Designing a minibinder against a bacterial glutaredoxin

Target, a bacterial glutaredoxin: MLFMKGTPDMPRCGFSAQTVACLRDAGAEFGAMDILPDPRIRQTLSAHSGWPTIPQLFIDGQLVGGCDIVTELHESGQLRELVKAAA

Starting binder, 89 residues: RRQRYKSEEGEDLAPADFLAHAFEKQMAGLMPERWLREFRRRVDEVLERSARAMRRVPEAEEEAVEKEAVREVIALLGRFYMAYLRYLR

A model of the two together, with the target as the first chain:
Amino acid sequence: MLFMKGTPDMPRCGFSAQTVACLRDAGAEFGAMDILPDPRIRQTLSAHSGWPTIPQLFIDGQLVGGCDIVTELHESGQLRELVKAAA
Amino acid sequence: RRQRYKSEEGEDLAPADFLAHAFEKQMAGLMPERWLREFRRRVDEVLERSARAMRRVPEAEEEAVEKEAVREVIALLGRFYMAYLRYLR
């Protein structure tokens, strides 16, 4: 589950767009929620996860990280393994 | 302490329930209504278990119980969205 600015087909932030690209390159199917329509969505997520920024990727309800973490996992090949294990 | 958000009816919502409502609002008109009803049913089961667990733990552990409810609801969001994506195919 990806919480992002915009939607996967129309990202509204470069960090969100990069995260989507990494997920697609890894062959992931993922749900997405645009957090922009309601600022309380981000506030709730950040209070829960301790992660201050958007995007935020959750796998099986567990925070994986934001754009930087997802990019690092993708570049190392670990993102593919994570999404394959969750499938 | 715990953050609370108001529903459209003005009721305070636990963080897990708020995220569930945000998902329902996003998917209204997109996902079949039967699936949204099943999603809400699954969420309500999570919230009920969380409320029962909250009564059985010390105040210091209440945050952990609430955090698990949020985790479970986020997992439900992902599963229902994935089912929706496969439905579109």
């Amino acid at each position: 589950m990806l919480f992002m600015k915009g939607t996967p087909d129309m990202p509204r932030c470069g960090f969100s767009a990069q995260t989507v690209a990494c997920l697609r390159d890894a062959g992931a199917e993922f749900g997405a929620m645009d957090i922009l329509p309601d600022p309380r969505i981000r506030q709730t997520l950040s209070a829960h996860s301790g992660w201050p920024t958007i995007p935020q990727l959750f796998i099986d309800g567990q925070l994986v990280g934001g754009c930087d973490i997802v990019t690092e996992l993708h570049e190392s090949g670990q993102l593919r393994e994570l999404v394959k294990a969750a499938a | 302490r715990r953050q609370r958000y108001k529903s459209e009816e003005g009721e305070d919502l636990a963080p897990a329930d708020f995220l569930a409502h945000a998902f329902e609002k996003q998917m209204a008109g997109l996902m079949p209504e039967r699936w949204l009803r099943e999603f809400r049913r699954r969420v309500d089961e999570v919230l009920e278990r969380s409320a029962r667990a909250m009564r059985r733990v010390p105040e210091a552990e209440e945050e952990a119980v609430e955090k698990e409810a949020v985790r479970e609801v986020i997992a439900l969001l992902g599963r229902f969205y994935m089912a929706y994506l496969r439905y579109l195919r």

The site combined a helical stretch of the target, from Arg40 to His48, with strands bearing the hydrophobic Met1, Phe3, Met33 and Phe58. Target loops added the acidic Glu29, Asp38 and Asp60. The binder met this surface with its first strand and its first and third helices.

All structures and binding effects described here were computed, not measured. Each round made substitutions in the binder, starting from the best design so far, and only improvements were carried forward.

1. Val70Glu replaced a third-helix valine that rested against target His48. The substitution was predicted to be harmless but no better, and was not kept. The glutamate stayed against His48 and hydrogen-bonded to it, a gain perhaps offset by the cost of partly burying a charge.

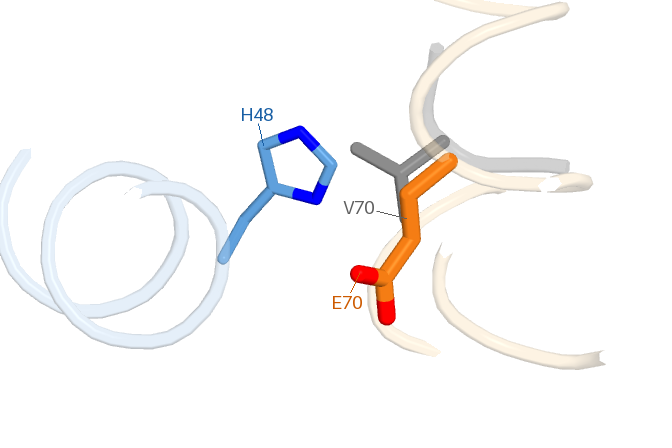
Val70Glu beside target His48, with the old side chain gray, the new one orange and the target blue. In every panel, a dashed line is a polar contact in that particular model; the text follows the consensus of the predictions, so the two can differ.

2. Ala60Ser altered a third-helix position with no stable contact to the target. It came out level in the prediction and was set aside. Serine made no lasting contact either, which probably explains the indifference.

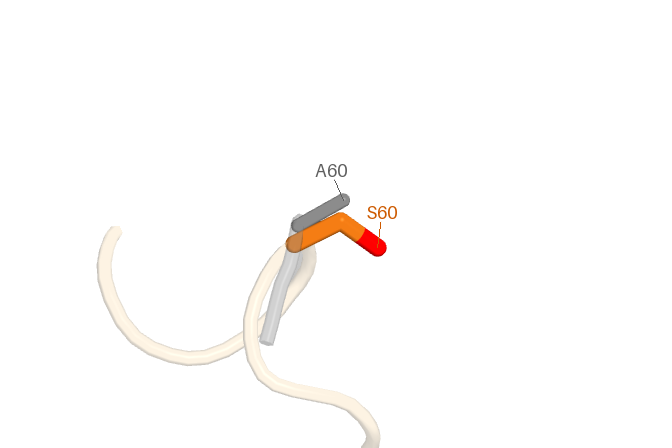
Ala60Ser, with no target residue near enough to draw.

3. Phe18Tyr changed a first-helix ring lying against target Arg40, Ile41 and Thr44, while Arg86Lys changed a third-helix salt-bridge partner of target Glu29. The pair underperformed in silico and was dropped. Tyrosine hydrogen-bonded to target Asp38 but left Thr44, lysine did not hold Glu29, and binder Ala22 parted from target Met33. The new bond apparently could not repay these losses, though either substitution might have been responsible.

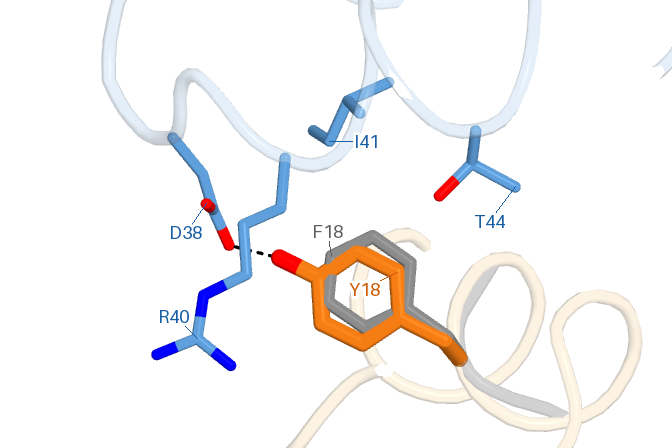
Phe18Tyr among target Asp38, Arg40, Ile41 and Thr44.

4. Tyr81Phe removed the hydroxyl from a third-helix ring covering target Gly31 and Ala32. This was predicted to be tolerated, without benefit, so tyrosine stayed. Phenylalanine kept those contacts and reached target Met1, while binder Ala22 lost target Met33 and binder Gln26 lost its bond to the target's Ala32 backbone. The ring seemed to matter more than its hydroxyl.

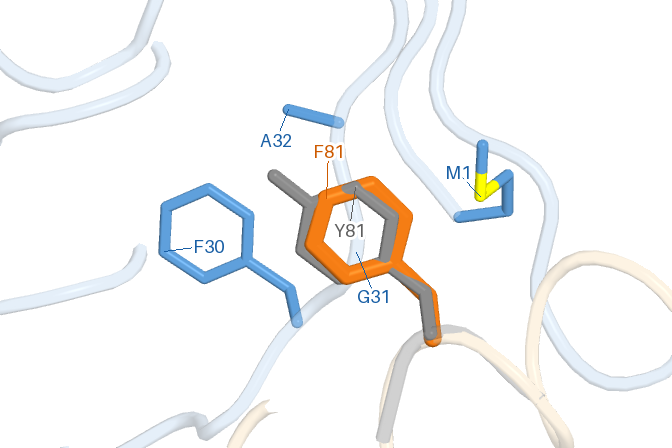
Tyr81Phe near target Met1, Gly31 and Ala32.

5. Lys67Tyr exchanged a third-helix lysine that leaned on target His48. Expected neither to help nor to hurt, it was not adopted. Tyrosine leaned on the same histidine, suggesting that a ring and lysine's hydrocarbon stem served about equally well.

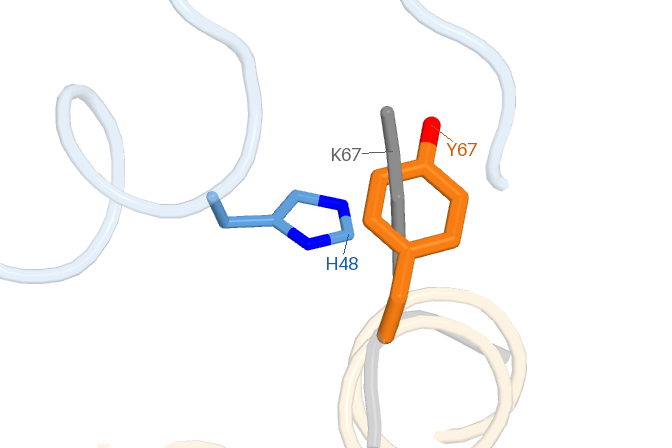
Lys67Tyr next to target His48.

6. Leu77Phe enlarged a third-helix residue touching target Met1 and Phe3. The prediction was essentially unchanged, and leucine remained. The ring added target Met33, and binder Phe23 reached Met1, but binder Leu19 left target Leu45 and binder Gln26 lost its bond to target Ala32. The extra bulk seemed merely to redistribute the packing.

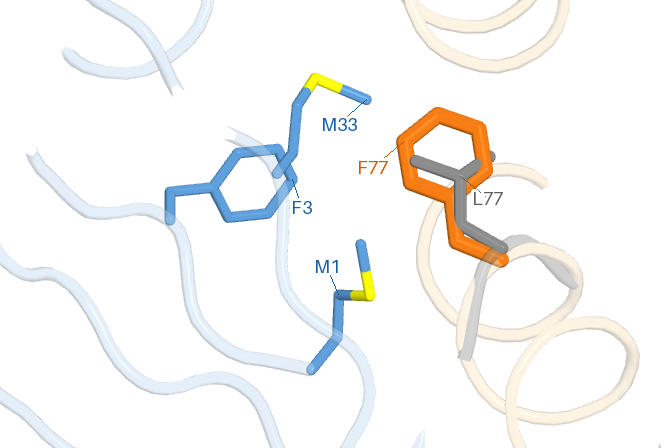
Leu77Phe with target Met1, Phe3 and Met33.

7. Tyr5Arg came with Arg71Met. The first-strand tyrosine had touched target Arg40 and hydrogen-bonded to target Thr44; the third-helix arginine had bonded to the target's Asp60 backbone and lain along its Gly61 and Gln62. The variant performed about equally in silico and was not retained. Arg5 had no steady partner, Met71 kept only the packing, and binder Lys6 lost its backbone bond to Arg40. These hydrogen bonds therefore appeared dispensable.

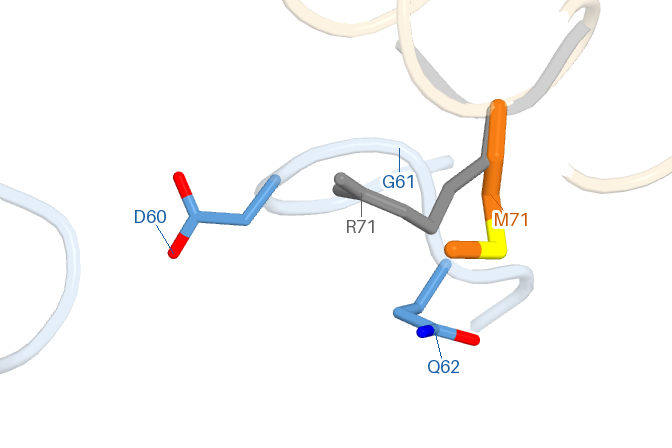
Arg71Met alongside target Asp60, Gly61 and Gln62.

8. Lys6Ala shortened a first-strand residue whose backbone bonded to target Arg40, and Ala22Met lengthened a first-helix residue touching target Met33 and Ile41. Together they came out ahead in the prediction and became the best design so far. Methionine kept both contacts and reached target Asp38. Ala6 only grazed Arg40, which now bonded to the backbone of binder Glu9. Better filling of the space around position 22 was a plausible reason, although neither substitution was tested alone.

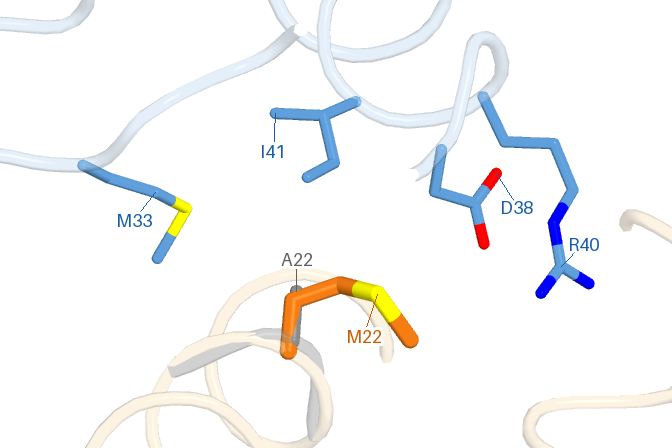
Ala22Met among target Met33, Asp38, Arg40 and Ile41.

9. Met22Phe and Phe23Leu altered first-helix neighbours that both touched target Met33, with the methionine also meeting target Asp38 and Ile41. The combination was predicted to be severely damaging and was discarded. Leu23 held Met33, but Phe22 did not. Binder Phe18 and Leu19 both left target Thr44, and binder Glu8 came close to the similarly charged Asp38. A rigid ring in place of flexible methionine may have displaced the helix.

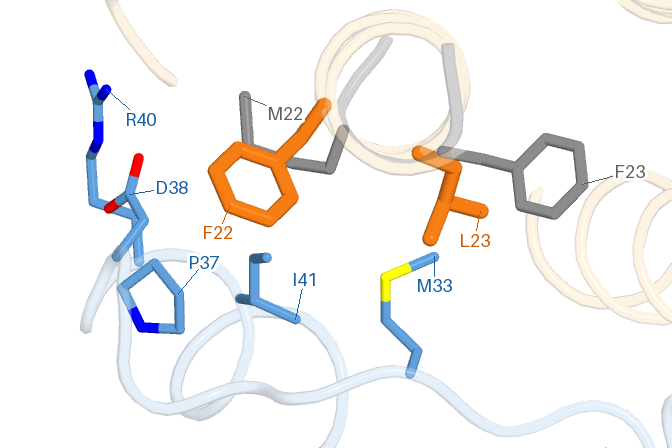
Met22Phe and Phe23Leu near target Met33, Pro37, Asp38, Arg40 and Ile41.

10. Pro15Phe replaced a first-helix proline that just brushed target Thr44, and Arg89His replaced the terminal arginine salt-bridged to target Glu29. This design came out far behind in the prediction and was dropped. Phenylalanine settled against target Thr44 and Leu45 while binder Leu19 lost both, and histidine scarcely reached Glu29. Binder Glu9 also lost its bond to target Arg40. Competition with Leu19, the missing salt bridge, or both could account for the result.

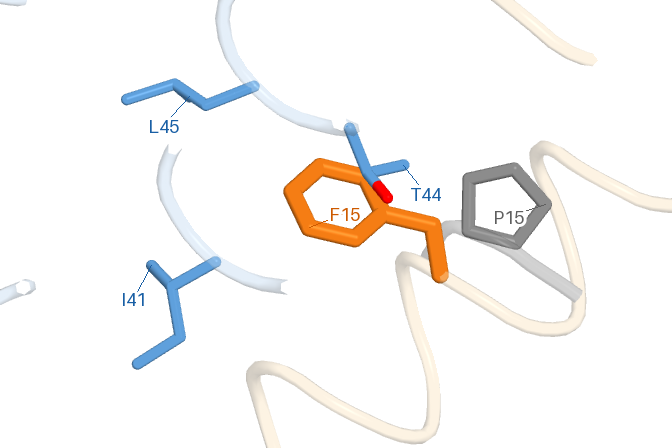
Pro15Phe beside target Ile41, Thr44 and Leu45.

11. Tyr5Asp and Phe18Leu removed two rings, the first then touching target Arg40 and Gln43, the second target Arg40, Ile41 and Thr44. The change was expected to hurt, so both rings stayed. Aspartate found no stable partner and leucine retained only Arg40. Binder Gly10 gained a backbone bond to Arg40, but binder Arg86 lost its bridge to target Glu29. Since Tyr5 had seemed dispensable in round 7, reduced coverage at position 18 was the likelier cause.

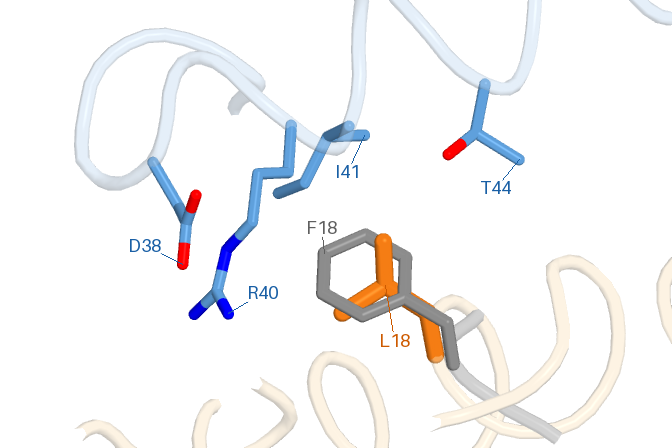
Phe18Leu with target Asp38, Arg40, Ile41 and Thr44.

12. Met22Ala reverted the residue lying against target Met33, Asp38 and Ile41, while Lys67Arg changed a neighbour of target His48. The pair was predicted to be harmful and was not kept. Arginine added a hydrogen bond to the His48 backbone, but alanine fell short of Asp38, and binder Glu9 lost its bond to target Arg40. This supported a role for Met22 in round 8 without excluding a cost from the arginine.

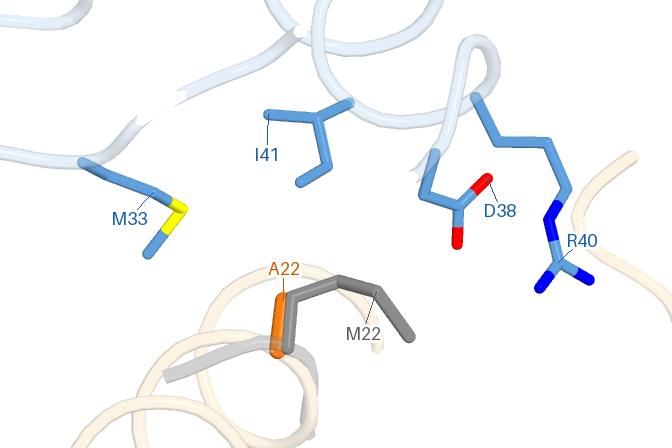
Met22Ala facing target Met33, Asp38, Arg40 and Ile41.

13. Met82Arg replaced a third-helix methionine in contact with target Glu29 and Phe30. It outperformed the best design so far in silico and was carried forward. Arginine lay against Glu29 alone, without a salt bridge. A positive charge probably suited this acidic spot better than a hydrophobic side chain did.

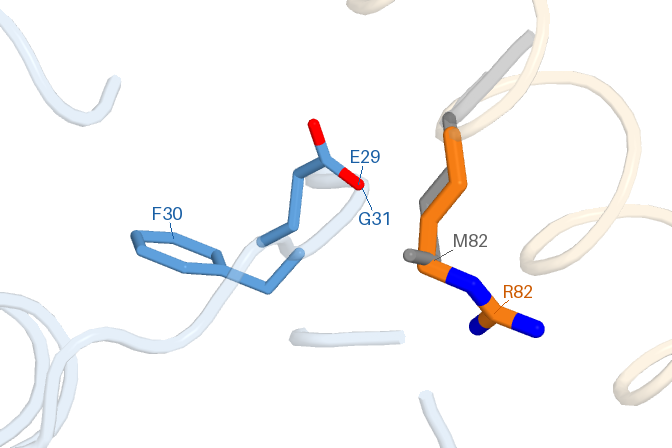
Met82Arg near target Glu29, Phe30 and Gly31.

14. Gln3Leu, in a loop, and Trp35Met, in the second helix, changed residues that had no steady hold on the target. The pair was predicted to be advantageous, and both were kept. Leu3 only skimmed target Ala47, Met35 remained without a partner, and binder Tyr5 regained contact with target Arg40. These small shifts did not clearly explain the gain.

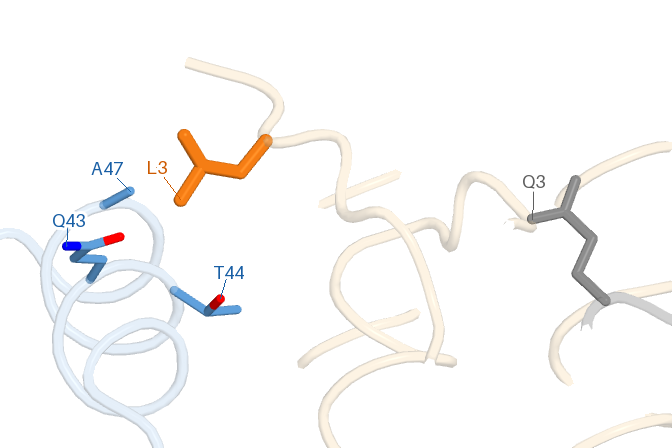
Gln3Leu near target Gln43, Thr44 and Ala47, with the old binder overlaid on the new pose.

15. Gly78Tyr added a ring where the third helix barely met target Met1, and Arg86Tyr replaced an arginine salt-bridged to target Glu29. In the prediction the variant came out behind, and it was discarded. Tyr78 lay against target Met1 and Phe30 and bonded to the Glu29 backbone. Tyr86 hydrogen-bonded to Glu29, while binder Arg82 took up a salt bridge with it. Losing the charge at position 86 may have outweighed these additions.

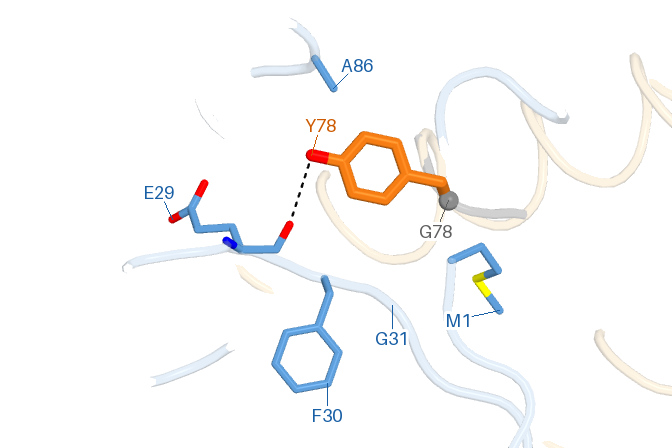
Gly78Tyr among target Met1, Glu29, Phe30 and Gly31.

16. Leu19Gln changed a first-helix leucine resting on target Thr44 and Leu45, and Lys67Ser shortened the lysine beside target His48. Together they underperformed in silico and were dropped. Glutamine bonded to the target's Ile41 backbone and kept Thr44 but lost Leu45; serine traded packing for a backbone hydrogen bond with His48. Polar bonds were apparently a poor replacement for nonpolar contact at one or both positions.

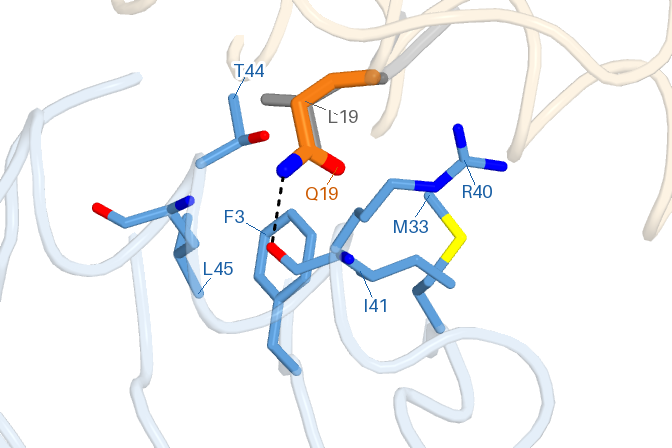
Leu19Gln with target residues including Ile41, Thr44 and Leu45.

17. Ala75Ile enlarged a third-helix residue touching target Asp60, and Gly78Tyr again replaced the glycine near target Met1. The pair was predicted to be tolerated but no improvement, and was set aside. Isoleucine added target Gly61, Tyr78 repeated its earlier contacts, and binder Arg71 left target Gln62. This pointed to Arg86Tyr as the liability in round 15, unless isoleucine was masking a cost of Tyr78.

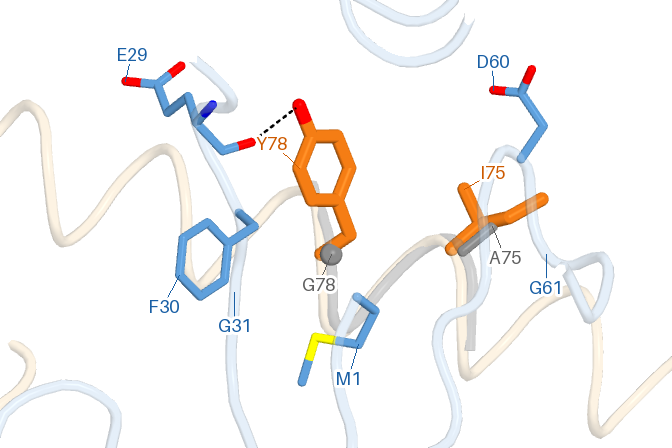
Gly78Tyr and Ala75Ile near target Met1, Glu29, Phe30, Asp60 and Gly61.

18. Ile74Phe changed a third-helix residue nestled against target Phe3, Phe58 and Gly61, while Arg82Met restored methionine beside target Glu29. The combination was expected to hurt greatly and was rejected. Met82 still touched Glu29. Phenylalanine left Gly61 and reached target Leu45 and His48, as binder Leu19 lost Leu45 and binder Gln26 lost its bond to target Ala32. Undoing round 13 probably contributed, and crowding by the ring may have added to the damage.

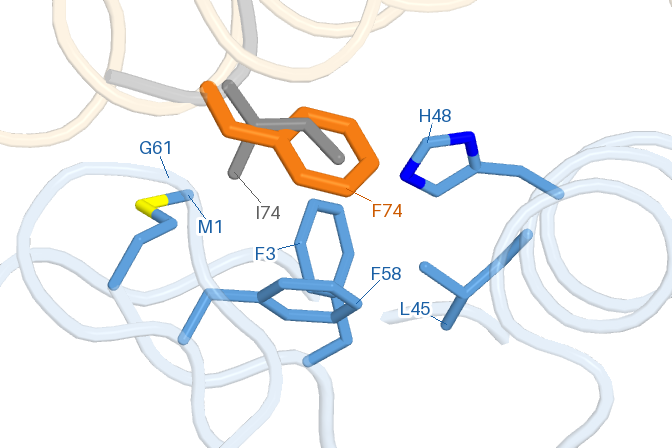
Ile74Phe amid target Phe3, Leu45, His48, Phe58 and Gly61.

19. Pro15Lys replaced the proline at the edge of target Thr44, and Ala75Gln the alanine against target Asp60. They came out even in the prediction and were not kept. Lysine lay along target Thr44 and Ala47, and glutamine stayed on Asp60. Binder Ile74 gained target Met1, while binder Tyr5 lost target Arg40. Unlike in round 10, binder Leu19 kept its contacts, perhaps because lysine could bend aside.

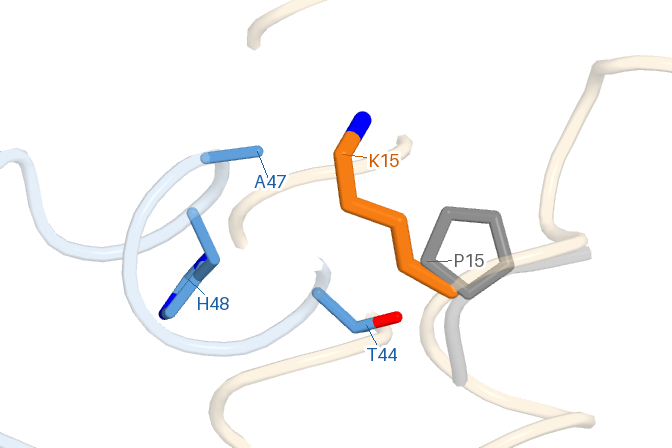
Pro15Lys beside target Thr44, Ala47 and His48.

The best design overall came from round 14 and carried Gln3Leu, Lys6Ala, Ala22Met, Trp35Met and Met82Arg. It came out far ahead of the start in the prediction, with a confidently modelled interface.

Final binder: RRLRYASEEGEDLAPADFLAHMFEKQMAGLMPERMLREFRRRVDEVLERSARAMRRVPEAEEEAVEKEAVREVIALLGRFYRAYLRYLR

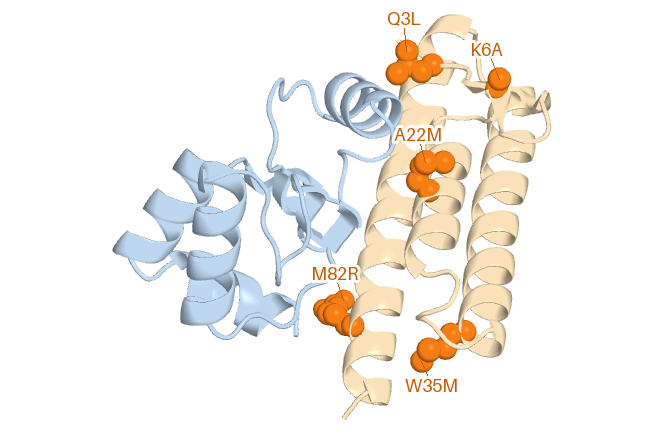
The final complex, with the target pale blue, the binder pale orange and side chains that differ from the start as orange spheres.

For this target, the predictions favored a closely fitted hydrophobic centre. On the binder's first helix, that meant Phe18 against target Arg40, Ile41 and Thr44, Leu19 against target Thr44 and Leu45, and a long, flexible Met22 spanning target Met33, Asp38 and Ile41. Binder Phe23 also covered Met33, and binder Gln26 bonded to the neighbouring target backbone. On the third helix, aliphatic Ile74 met target Phe3 and Phe58, while position 77 accepted leucine or phenylalanine and position 81 tyrosine or phenylalanine.

Around target Glu29, the predictions favored arginine at binder positions 82, 86 and 89. Every variant that removed one fell behind, although only position 82 was tested alone. Binder positions 5, 67, 70, 71 and 75 each accepted some replacement without gain.

The changes to avoid, all inferred from paired substitutions, were rings at binder positions 15, 22 and 74, smaller side chains at 18, 22 and 23, and added polarity at 18 and 19. Extra hydrogen bonds or bulk did not reliably improve predicted binding, particularly where existing packing was lost in exchange.